The target is a UspA domain-containing protein from Streptomyces.

Target sequence: MEREIITGADRVVVGVDARDPAGEALEFAFSAARQNGALLHAVHTWRLPESSGCLPWPVPEETRATWEDHEVQLLSDALRPWREKYPGVEVLADVVLLPTADALAHASAHAALVVLGRSSEDTLLALVRQAHCPVVVVPS

Starting binder sequence: QPAFILIWRPKKFEFEIIIDENGKIESFTIEFKDEKEKEKIEKELIELFKEMKESQKEDNDKDSAKAVILKILKIFKKILQ

Structure prediction before any mutation:
């Protein structure tokens, strides 16, 4: 009997606040990805620091890259305990300079499921309106 | 307070399922936009509810809720393929 394998077409997407990771949402997402043999697409969104508005011109690429590297490190740190708990799950760690709902909606186009933890009602409503797959909200 | 809320609003239907920490469905709302899809989905959901009632003897935890969510997603994935 041939094993059902989901490769690149079906993922589990989880929205991660790397500064305050929601443990129950991450637990659900990793568990679901493991059960289905699916890639876990962990999406951390960020925005330019408020100080960037003091510049007369667009932020230099070097400065933006430095800020992005910090966000990458934050996400890596947030995911580390979960990757150790679920070593068989392939993880795509992704930092995105977009509003959370937009980033997750874009990611949902290649996903079977989007998992979202604590979020504002506005973010949830915007995501559900745009999503290409079901959304699971884990409130705590 | 709900442990999980499953929401999806594709073009053909909209649904929301709220599942408590014991794995029981607190609420289920679905609005269909296509009568053929309505019959197909309702039949699968009725069978799912029957199966859940027969298998739920004392299974009241978050692992049960995860299993319910995954079964529901599998049904919808199959229907929408």
């Amino acid at each position: 009997m041939e094993r059902e394998i989901i490769t690149g077409a079906d993922r589990v997407v989880v929205g991660v606040d790397a500064r305050d990771p929601a443990g129950e949402a991450l637990e659900f997402a990793f568990s679901a990805a493991r059960q289905n043999g699916a890639l876990l697409h962990a999406v951390h969104t960020w925005r330019l620091p408020e100080s960037s508005g003091c510049l007369p011109w667009p932020v230099p690429e070097e400065t933006r890259a430095t800020w992005e590297d910090h966000e990458v490190q934050l996400l890596s740190d947030a995911l580390r305990p979960w990757r150790e708990k679920y070593p068989g799950v392939e993880v795509l760690a992704d930092v995105v300079l977009l509003p959370t709902a937009d980033a997750l909606a874009h990611a949902s186009a290649h996903a079977a499921l989007v998992v979202l933890g604590r979020s504002s009602e506005d973010t949830l409503l915007a995501l559900v309106r745009q999503a290409h797959c079901p959304v699971v909200v884990v409130p705590s | 307070q709900p442990a999980f809320i499953l929401i999806w609003r594709p073009k053909k239907f909209e649904f929301e399922i709220i599942i408590d920490e014991n794995g029981k469905i607190e609420s289920f709302t679905i609005e269909f936009k296509d009568e053929k899809e309505k019959e197909k989905i309702e039949k699968e959901l009725i069978e799912l509810f029957k199966e859940m009632k027969e298998s739920q003897k004392e299974d009241n935890d978050k692992d049960s809720a995860k299993a319910v969510i995954l079964k529901i997603l599998k049904i919808f994935k199959k229907i929408l393929q």

All structures and effects described here are computed predictions, assessed at the binding interface, and none has been measured.

The first mutant is Ala3His + Leu6His, both in the binder's first strand. Ala3 lightly touches the target's Val137, Val138 and Pro139, and Leu6 grazes its Pro134, Val135 and Val136. The predicted effect is negative, and the starting design is kept. The mutant cannot be placed reliably on the target. Polar histidines may be a poor match for this nonpolar stretch.

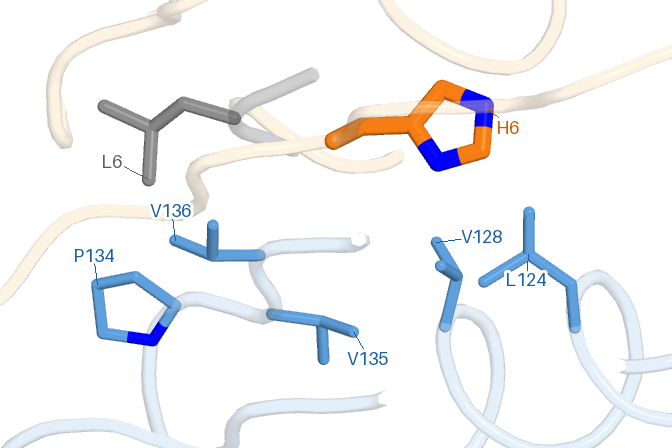
Leu6His near target Leu124, Val128 and Pro134 to Val136, with the old side chain gray, the new one orange and the target's residues blue. Dashes in these pictures mark polar contacts in a single prediction; the description keeps to bonds found in a majority of the models.

Phe4Leu + Leu70Ile alters the first strand and the second helix. Phe4 rests against the target's Phe28 and Val138, while Leu70 only brushes its Ala32, Gln35 and Asn36. The predicted effect is about neutral, and neither substitution is adopted. Both preserve hydrophobic character, but the mutant's position is too uncertain to say whether the contacts survive.

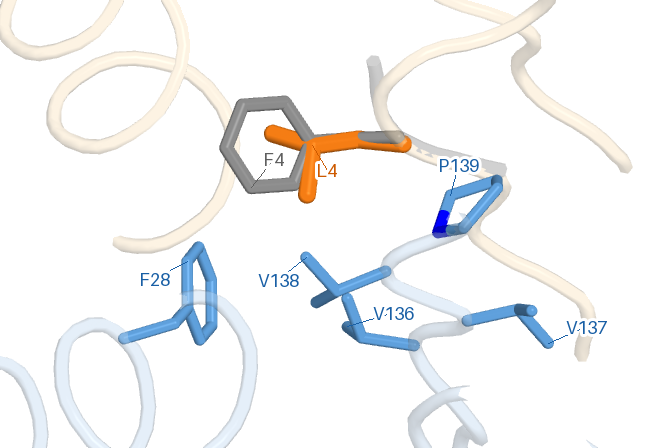
Phe4Leu beside target Phe28 and Val136 to Pro139.

In Ile7Tyr + Lys74Gln, the original Ile7 lies against the target's helical Leu124 and Val128 and forms a backbone hydrogen bond with its Val135. Lys74, in the binder's second helix, has no lasting contact. Here the predicted effect is positive, making this the best design so far. Tyr7 keeps the isoleucine's contacts and also reaches the target's Val137, while Gln74 grazes its Asn36. Binder Pro2 and Phe4 gain packing on target Pro139, and binder Leu6 on target Val136, though the salt bridge from binder Lys62 to target Glu24 is lost. The larger ring may cover the hydrophobic surface more fully, but its contribution cannot be separated from that of Gln74.

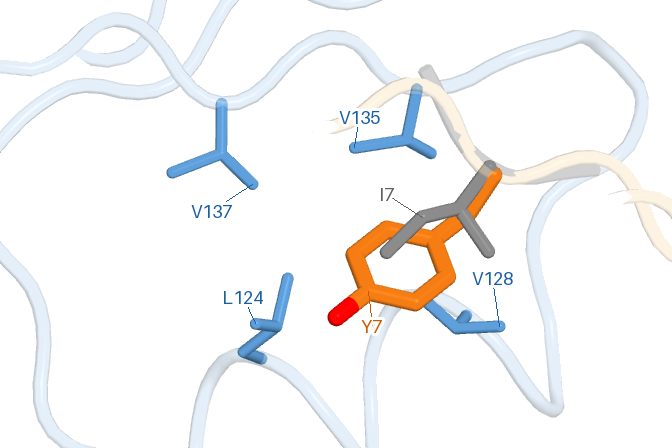
Ile7Tyr with target Leu124, Val128, Val135 and Val137.

Gln1Gly + Phe4Arg changes the binder's N-terminal residue, which has no steady contact, and the strand phenylalanine that lies on the target's Phe28, Val138 and Pro139. The predicted effect is strongly positive, and this becomes the best design so far. Gly1 just reaches the target's Pro139, while Arg4 forms a salt bridge with its Glu121 and a backbone hydrogen bond with its Val137.

The binder also shifts, as though its strand has slipped by one residue. Arg4 takes that backbone bond over from Ile5, which now lies on target Val136. Leu6 leaves Val136 for target Leu124 and Val128 and bonds to the Val135 backbone. Tyr7 moves to target Cys133 and Pro134, and Pro2 loses its packing on target Pro139. Neighboring side chains in a strand point opposite ways, so such a slip changes the surface each one meets. The attraction between Arg4 and Glu121 plausibly favors this alignment, although Gly1 may contribute too.

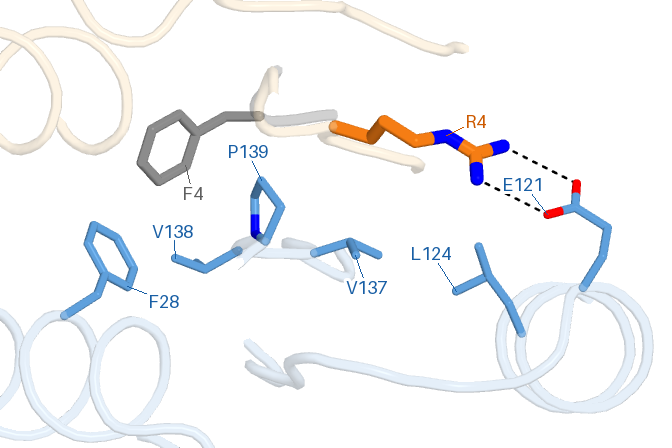
Phe4Arg among target Phe28, Glu121, Leu124 and Val137 to Pro139.

Trp8Met + Pro10Lys concerns the far end of that strand. Trp8 now covers the target's Leu125, Val128 and Arg129, and Pro10, in the following loop, lightly touches that arginine. A large negative effect is predicted, so the pair is dropped. Met8 only skims the target's Val128 and Lys10 finds no steady partner, although binder Leu70 gains contact with target Ala32. A slender methionine probably cannot replace the broad indole ring on this helix.

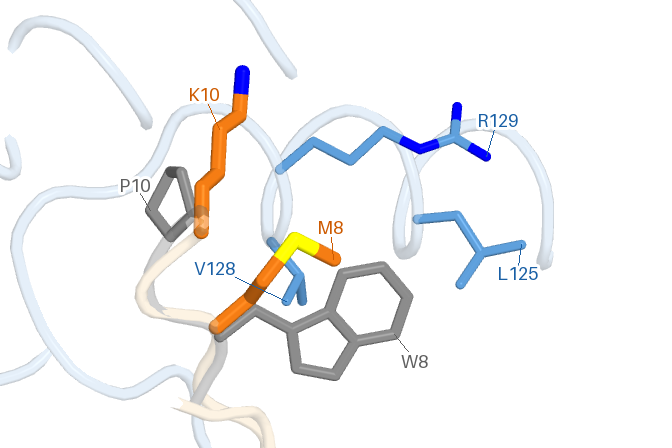
Trp8Met and Pro10Lys near target Leu125, Val128 and Arg129.

Ile5Gln + Leu70Tyr replaces two aliphatic residues, with Ile5 sitting on the target's Val136 and Leu70 now on its Phe28. The predicted effect is strongly negative, and the best design so far stands. No dependable binding position emerges. Glutamine may put a polar group against a nonpolar surface, or tyrosine may crowd the target's helix.

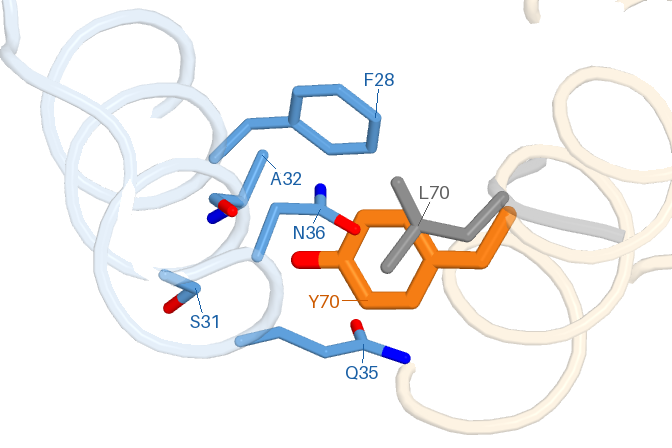
Leu70Tyr beside target Phe28, Ser31, Ala32, Gln35 and Asn36.

Arg4Tyr + Leu6Phe puts aromatic rings at two strand positions. Arg4 holds the salt bridge to the target's Glu121 and the backbone bond to its Val137, while Leu6 contacts its Leu124 and Val128 and bonds to the Val135 backbone. This pair has a large negative predicted effect and is set aside. The binder shifts again, with Tyr4 on the target's Phe28, Val138 and Pro139 and Phe6 on its Pro134 and Val136. Binder Ile5 trades its packing on target Val136 for the Val137 backbone bond, and binder Tyr7 returns from target Cys133 and Pro134 to Leu124 and Val128. This is essentially the earlier alignment, which supports the idea that Arg4 helps hold the newer one, though Phe6 could also drive the reversal.

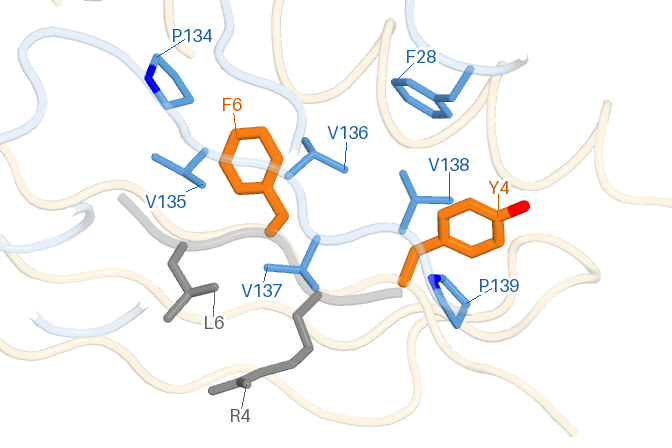
Arg4Tyr and Leu6Phe with target Phe28 and Pro134 to Pro139.

In Pro10Trp + Phe76Leu, the loop proline being replaced grazes the target's Arg129, and Phe76, in the second helix, leans on its Pro134. The prediction shows a strongly negative effect, and neither substitution is kept. The mutant's placement is uncertain. Aromatic rings stack well on proline, so leucine may be a poorer partner for target Pro134, while losing Pro10 could loosen the binder's loop.

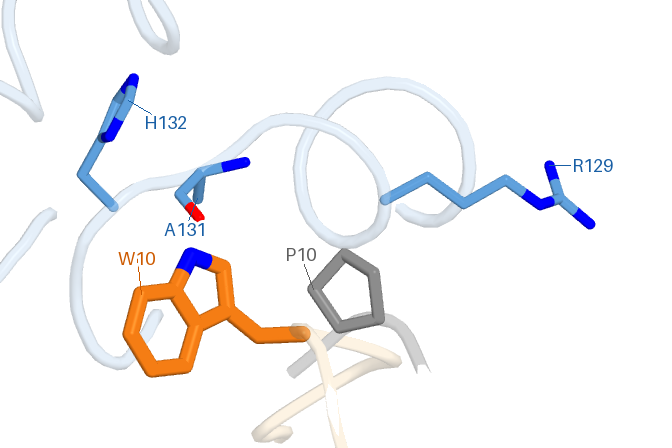
Pro10Trp, laid onto the earlier design's pose, near target Arg129, Ala131 and His132.

Lys62Arg + Ile69Met involves a loop lysine that now lacks any steady contact and a helical isoleucine nestled against the target's Phe28 and Val136. The predicted effect is negative by a wide margin, leaving the best design so far unchanged. The mutant settles into no trustworthy pose. Flexible methionine might fit less snugly than isoleucine, but Arg62 could equally be responsible.

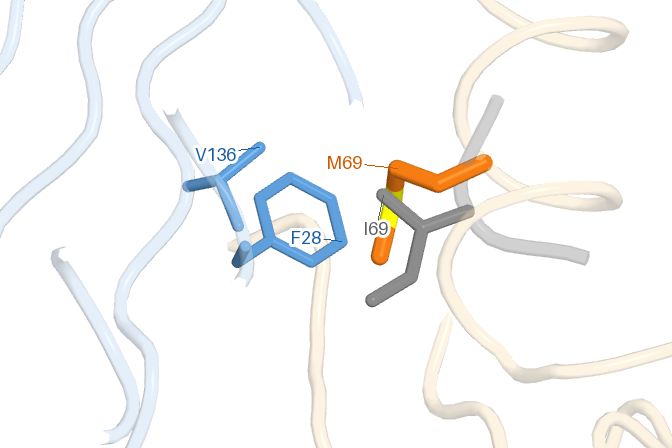
Ile69Met with target Phe28 and Val136.

Ile5Trp + Tyr7Val enlarges one strand residue and shrinks another. Ile5 contacts the target's Val136, and Tyr7 covers its Cys133 and Pro134. The predicted effect is strongly negative, so both original residues stay. With no reliable pose to inspect, the reason is tentative: tryptophan may be too bulky where the strands pair, and valine too short to cover the target's proline.

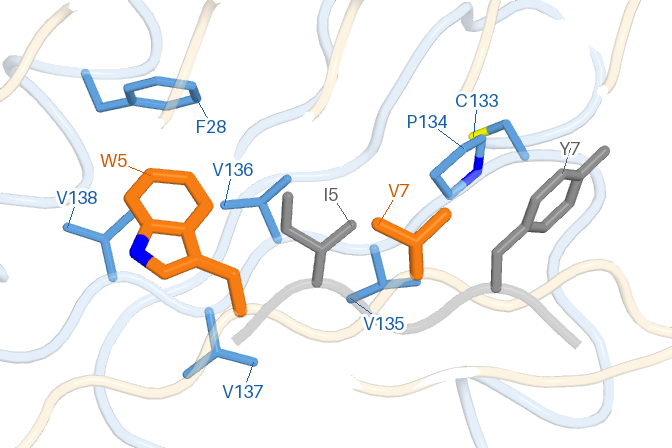
Ile5Trp and Tyr7Val, laid onto the earlier design's pose, with target Phe28 and Cys133 to Val138.

Pro2Trp + Pro10Ile removes the loop prolines on either side of the first strand, which lightly touch the target's Pro139 and Arg129, respectively. The pair is predicted to have a large negative effect and is not carried forward. Trp2 gains a hydrogen bond to the target's Glu24 and packs against its Val138, while Ile10 has no lasting contact. These contacts do not explain the loss. All three mutants lacking Pro10 fare badly, hinting at a structural role for it, but each carries a second substitution.

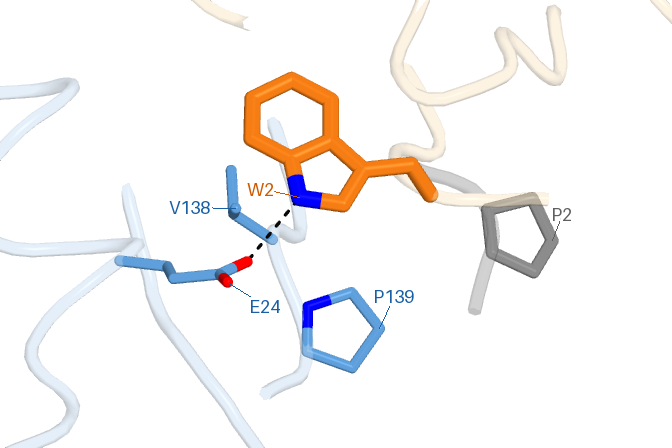
Pro2Trp beside target Glu24, Val138 and Pro139.

Ile5Leu + Lys66Arg makes two conservative substitutions, at the strand residue on the target's Val136 and the helical residue on its Phe28. The predicted effect is strongly positive, and the mutant takes over as the best design so far. Leu5 stays on the target's Val136, while binder Ile69 and Leu73 lose their packing there. Arg66 keeps the contact with target Phe28 and adds Ser31. Its flat guanidinium group may suit the aromatic ring and polar neighbor, and leucine may fit better between the chains, but neither is tested alone.

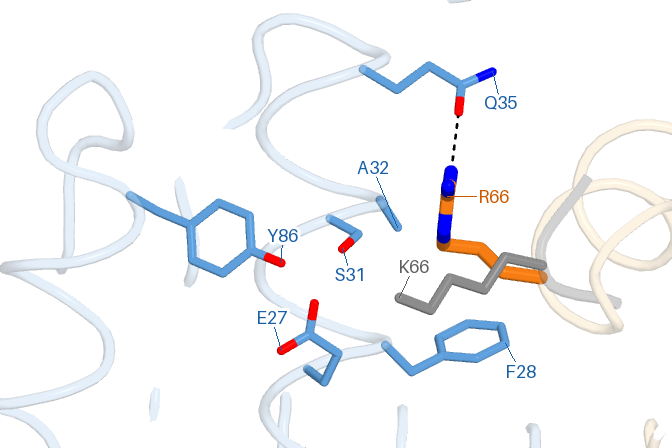
Lys66Arg along the target helix bearing Glu27, Phe28, Ser31, Ala32 and Gln35.

Trp8Arg + Lys77Arg replaces the tryptophan spread over the target's Leu125, Val128 and Arg129, along with a second-helix lysine that currently has no steady partner. The predicted effect is sharply negative, and the pair is discarded. Arg77 forms a salt bridge with the target's Asp10, but Arg8 only brushes its Val128 and Arg129. As with methionine, losing the ring's coverage is the likely cost, perhaps worsened by a positive charge near target Arg129.

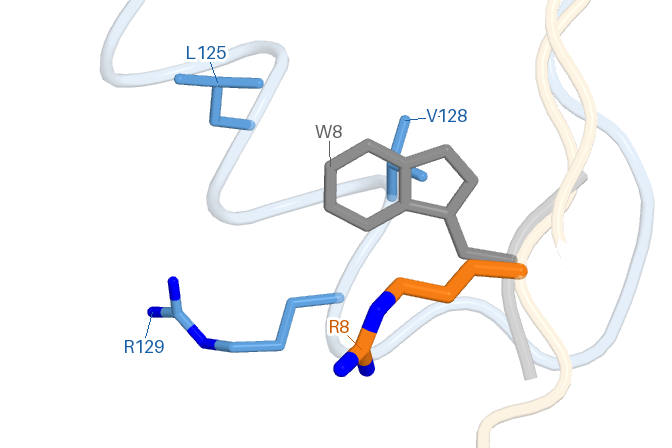
Trp8Arg facing target Leu125, Val128 and Arg129.

In Ala3Ile + Leu73Pro, the strand alanine makes only glancing contact with the target's Val137 and Pro139, whereas the helical leucine is seated on its Leu113 and Pro134. A negative effect is predicted, so the best design so far remains. Ile3 reaches the target's Phe28, and Pro73 keeps its Pro134 but loses Leu113. Binder Leu5 gains target Pro134 and binder Ile69 regains target Val136, while binder Leu6 loses target Leu124. Proline is short and lacks a backbone NH, so it may both reduce packing and distort the helix.

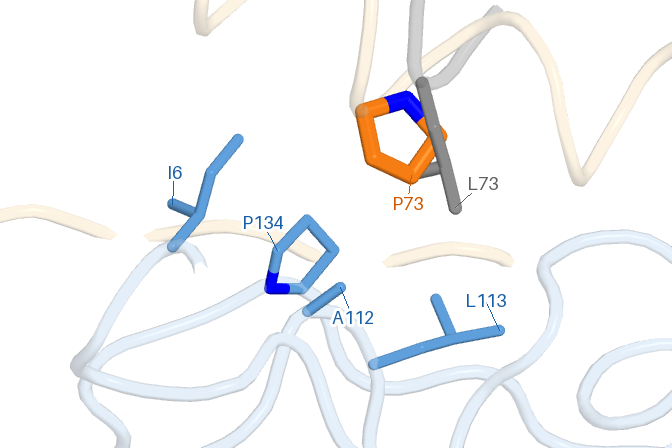
Leu73Pro near target Ile6, Ala112, Leu113 and Pro134.

Leu6Ala + Lys77Ile trims the strand residue that contacts the target's Leu124 and Val128 and bonds to its Val135 backbone, and replaces a lysine with no steady contact. The predicted effect is strongly negative, and neither is retained. The binder can no longer be positioned with confidence. Alanine can still make a backbone bond, so lost side-chain packing is a plausible cause, although Ile77 may share the blame.

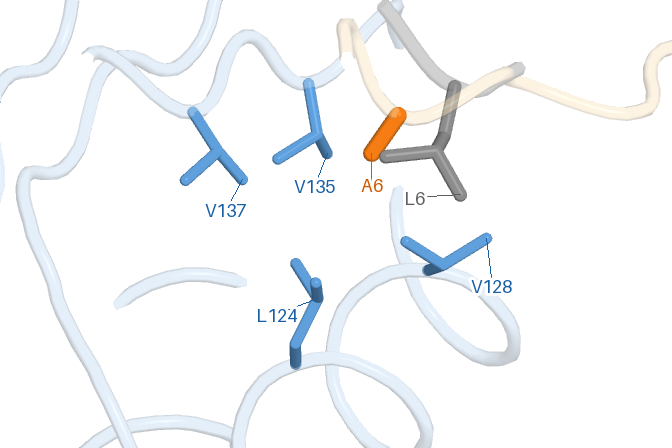
Leu6Ala with target Leu124, Val128, Val135 and Val137.

Lys62Arg + Gln81Asn changes two binder loop residues, neither in steady contact with the target. The predicted effect is large and negative, and the pair is left out. The new residues make no lasting contacts either, so the interface offers no explanation. Lys62Arg appears in two poor mutants, which makes it suspect and weakens the earlier case against Ile69Met.

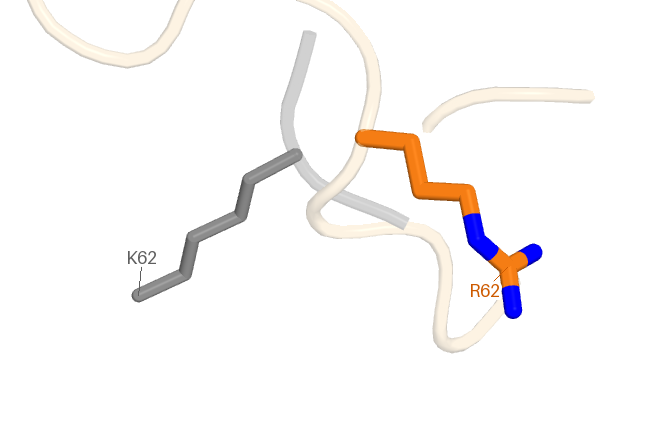
Lys62Arg, with the old binder laid onto the new pose and no target residue close enough to be drawn.

The best design overall carries Gln1Gly + Phe4Arg + Ile5Leu + Ile7Tyr + Lys66Arg + Lys74Gln. It has a confidently modelled interface and is predicted to be far better than the start.

Final binder sequence: GPARLLYWRPKKFEFEIIIDENGKIESFTIEFKDEKEKEKIEKELIELFKEMKESQKEDNDKDSARAVILKILQIFKKILQ

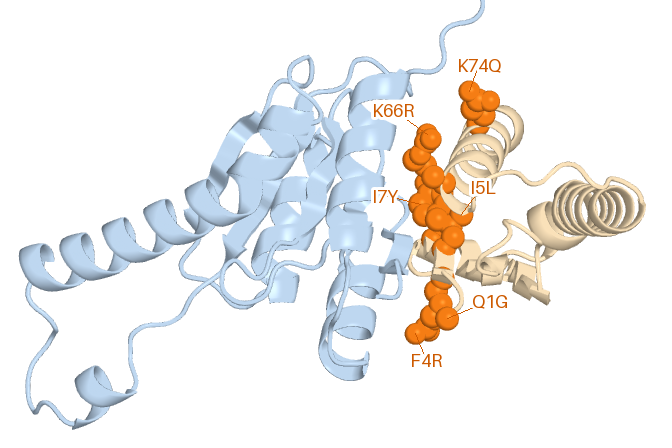
The final complex, with the target pale blue, the binder pale orange and side chains that differ from the start as orange spheres.

The predictions favor a binder strand paired with the target's Val135 to Val137 through backbone bonds from binder positions 4 and 6. On one face of that strand, they favor arginine at 4 for target Glu121, leucine at 6 for target Leu124 and Val128, and tryptophan at 8 for target Leu125, Val128 and Arg129. On the other, they favor leucine at 5 on target Val136 and tyrosine at 7 over target Cys133 and Pro134. The binder's second helix completes the interface, with long, basic Arg66 and aliphatic Ile69 on target Phe28, Leu73 on target Leu113 and Pro134, and aromatic Phe76 on that same proline.

Because every substitution is tested in a pair, the cautions about individual positions are inferences. The predictions argue against aromatic rings at 4 and 6 together, polar or very bulky residues at 5, smaller side chains at 6 and 7, flexible replacements for Trp8 and proline in the second helix. They also favor leaving binder Pro10 and Lys62 alone. An added hydrogen bond or salt bridge at the edge is not enough to rescue a mutant here, so preserving the strand's alignment and hydrophobic coverage comes first.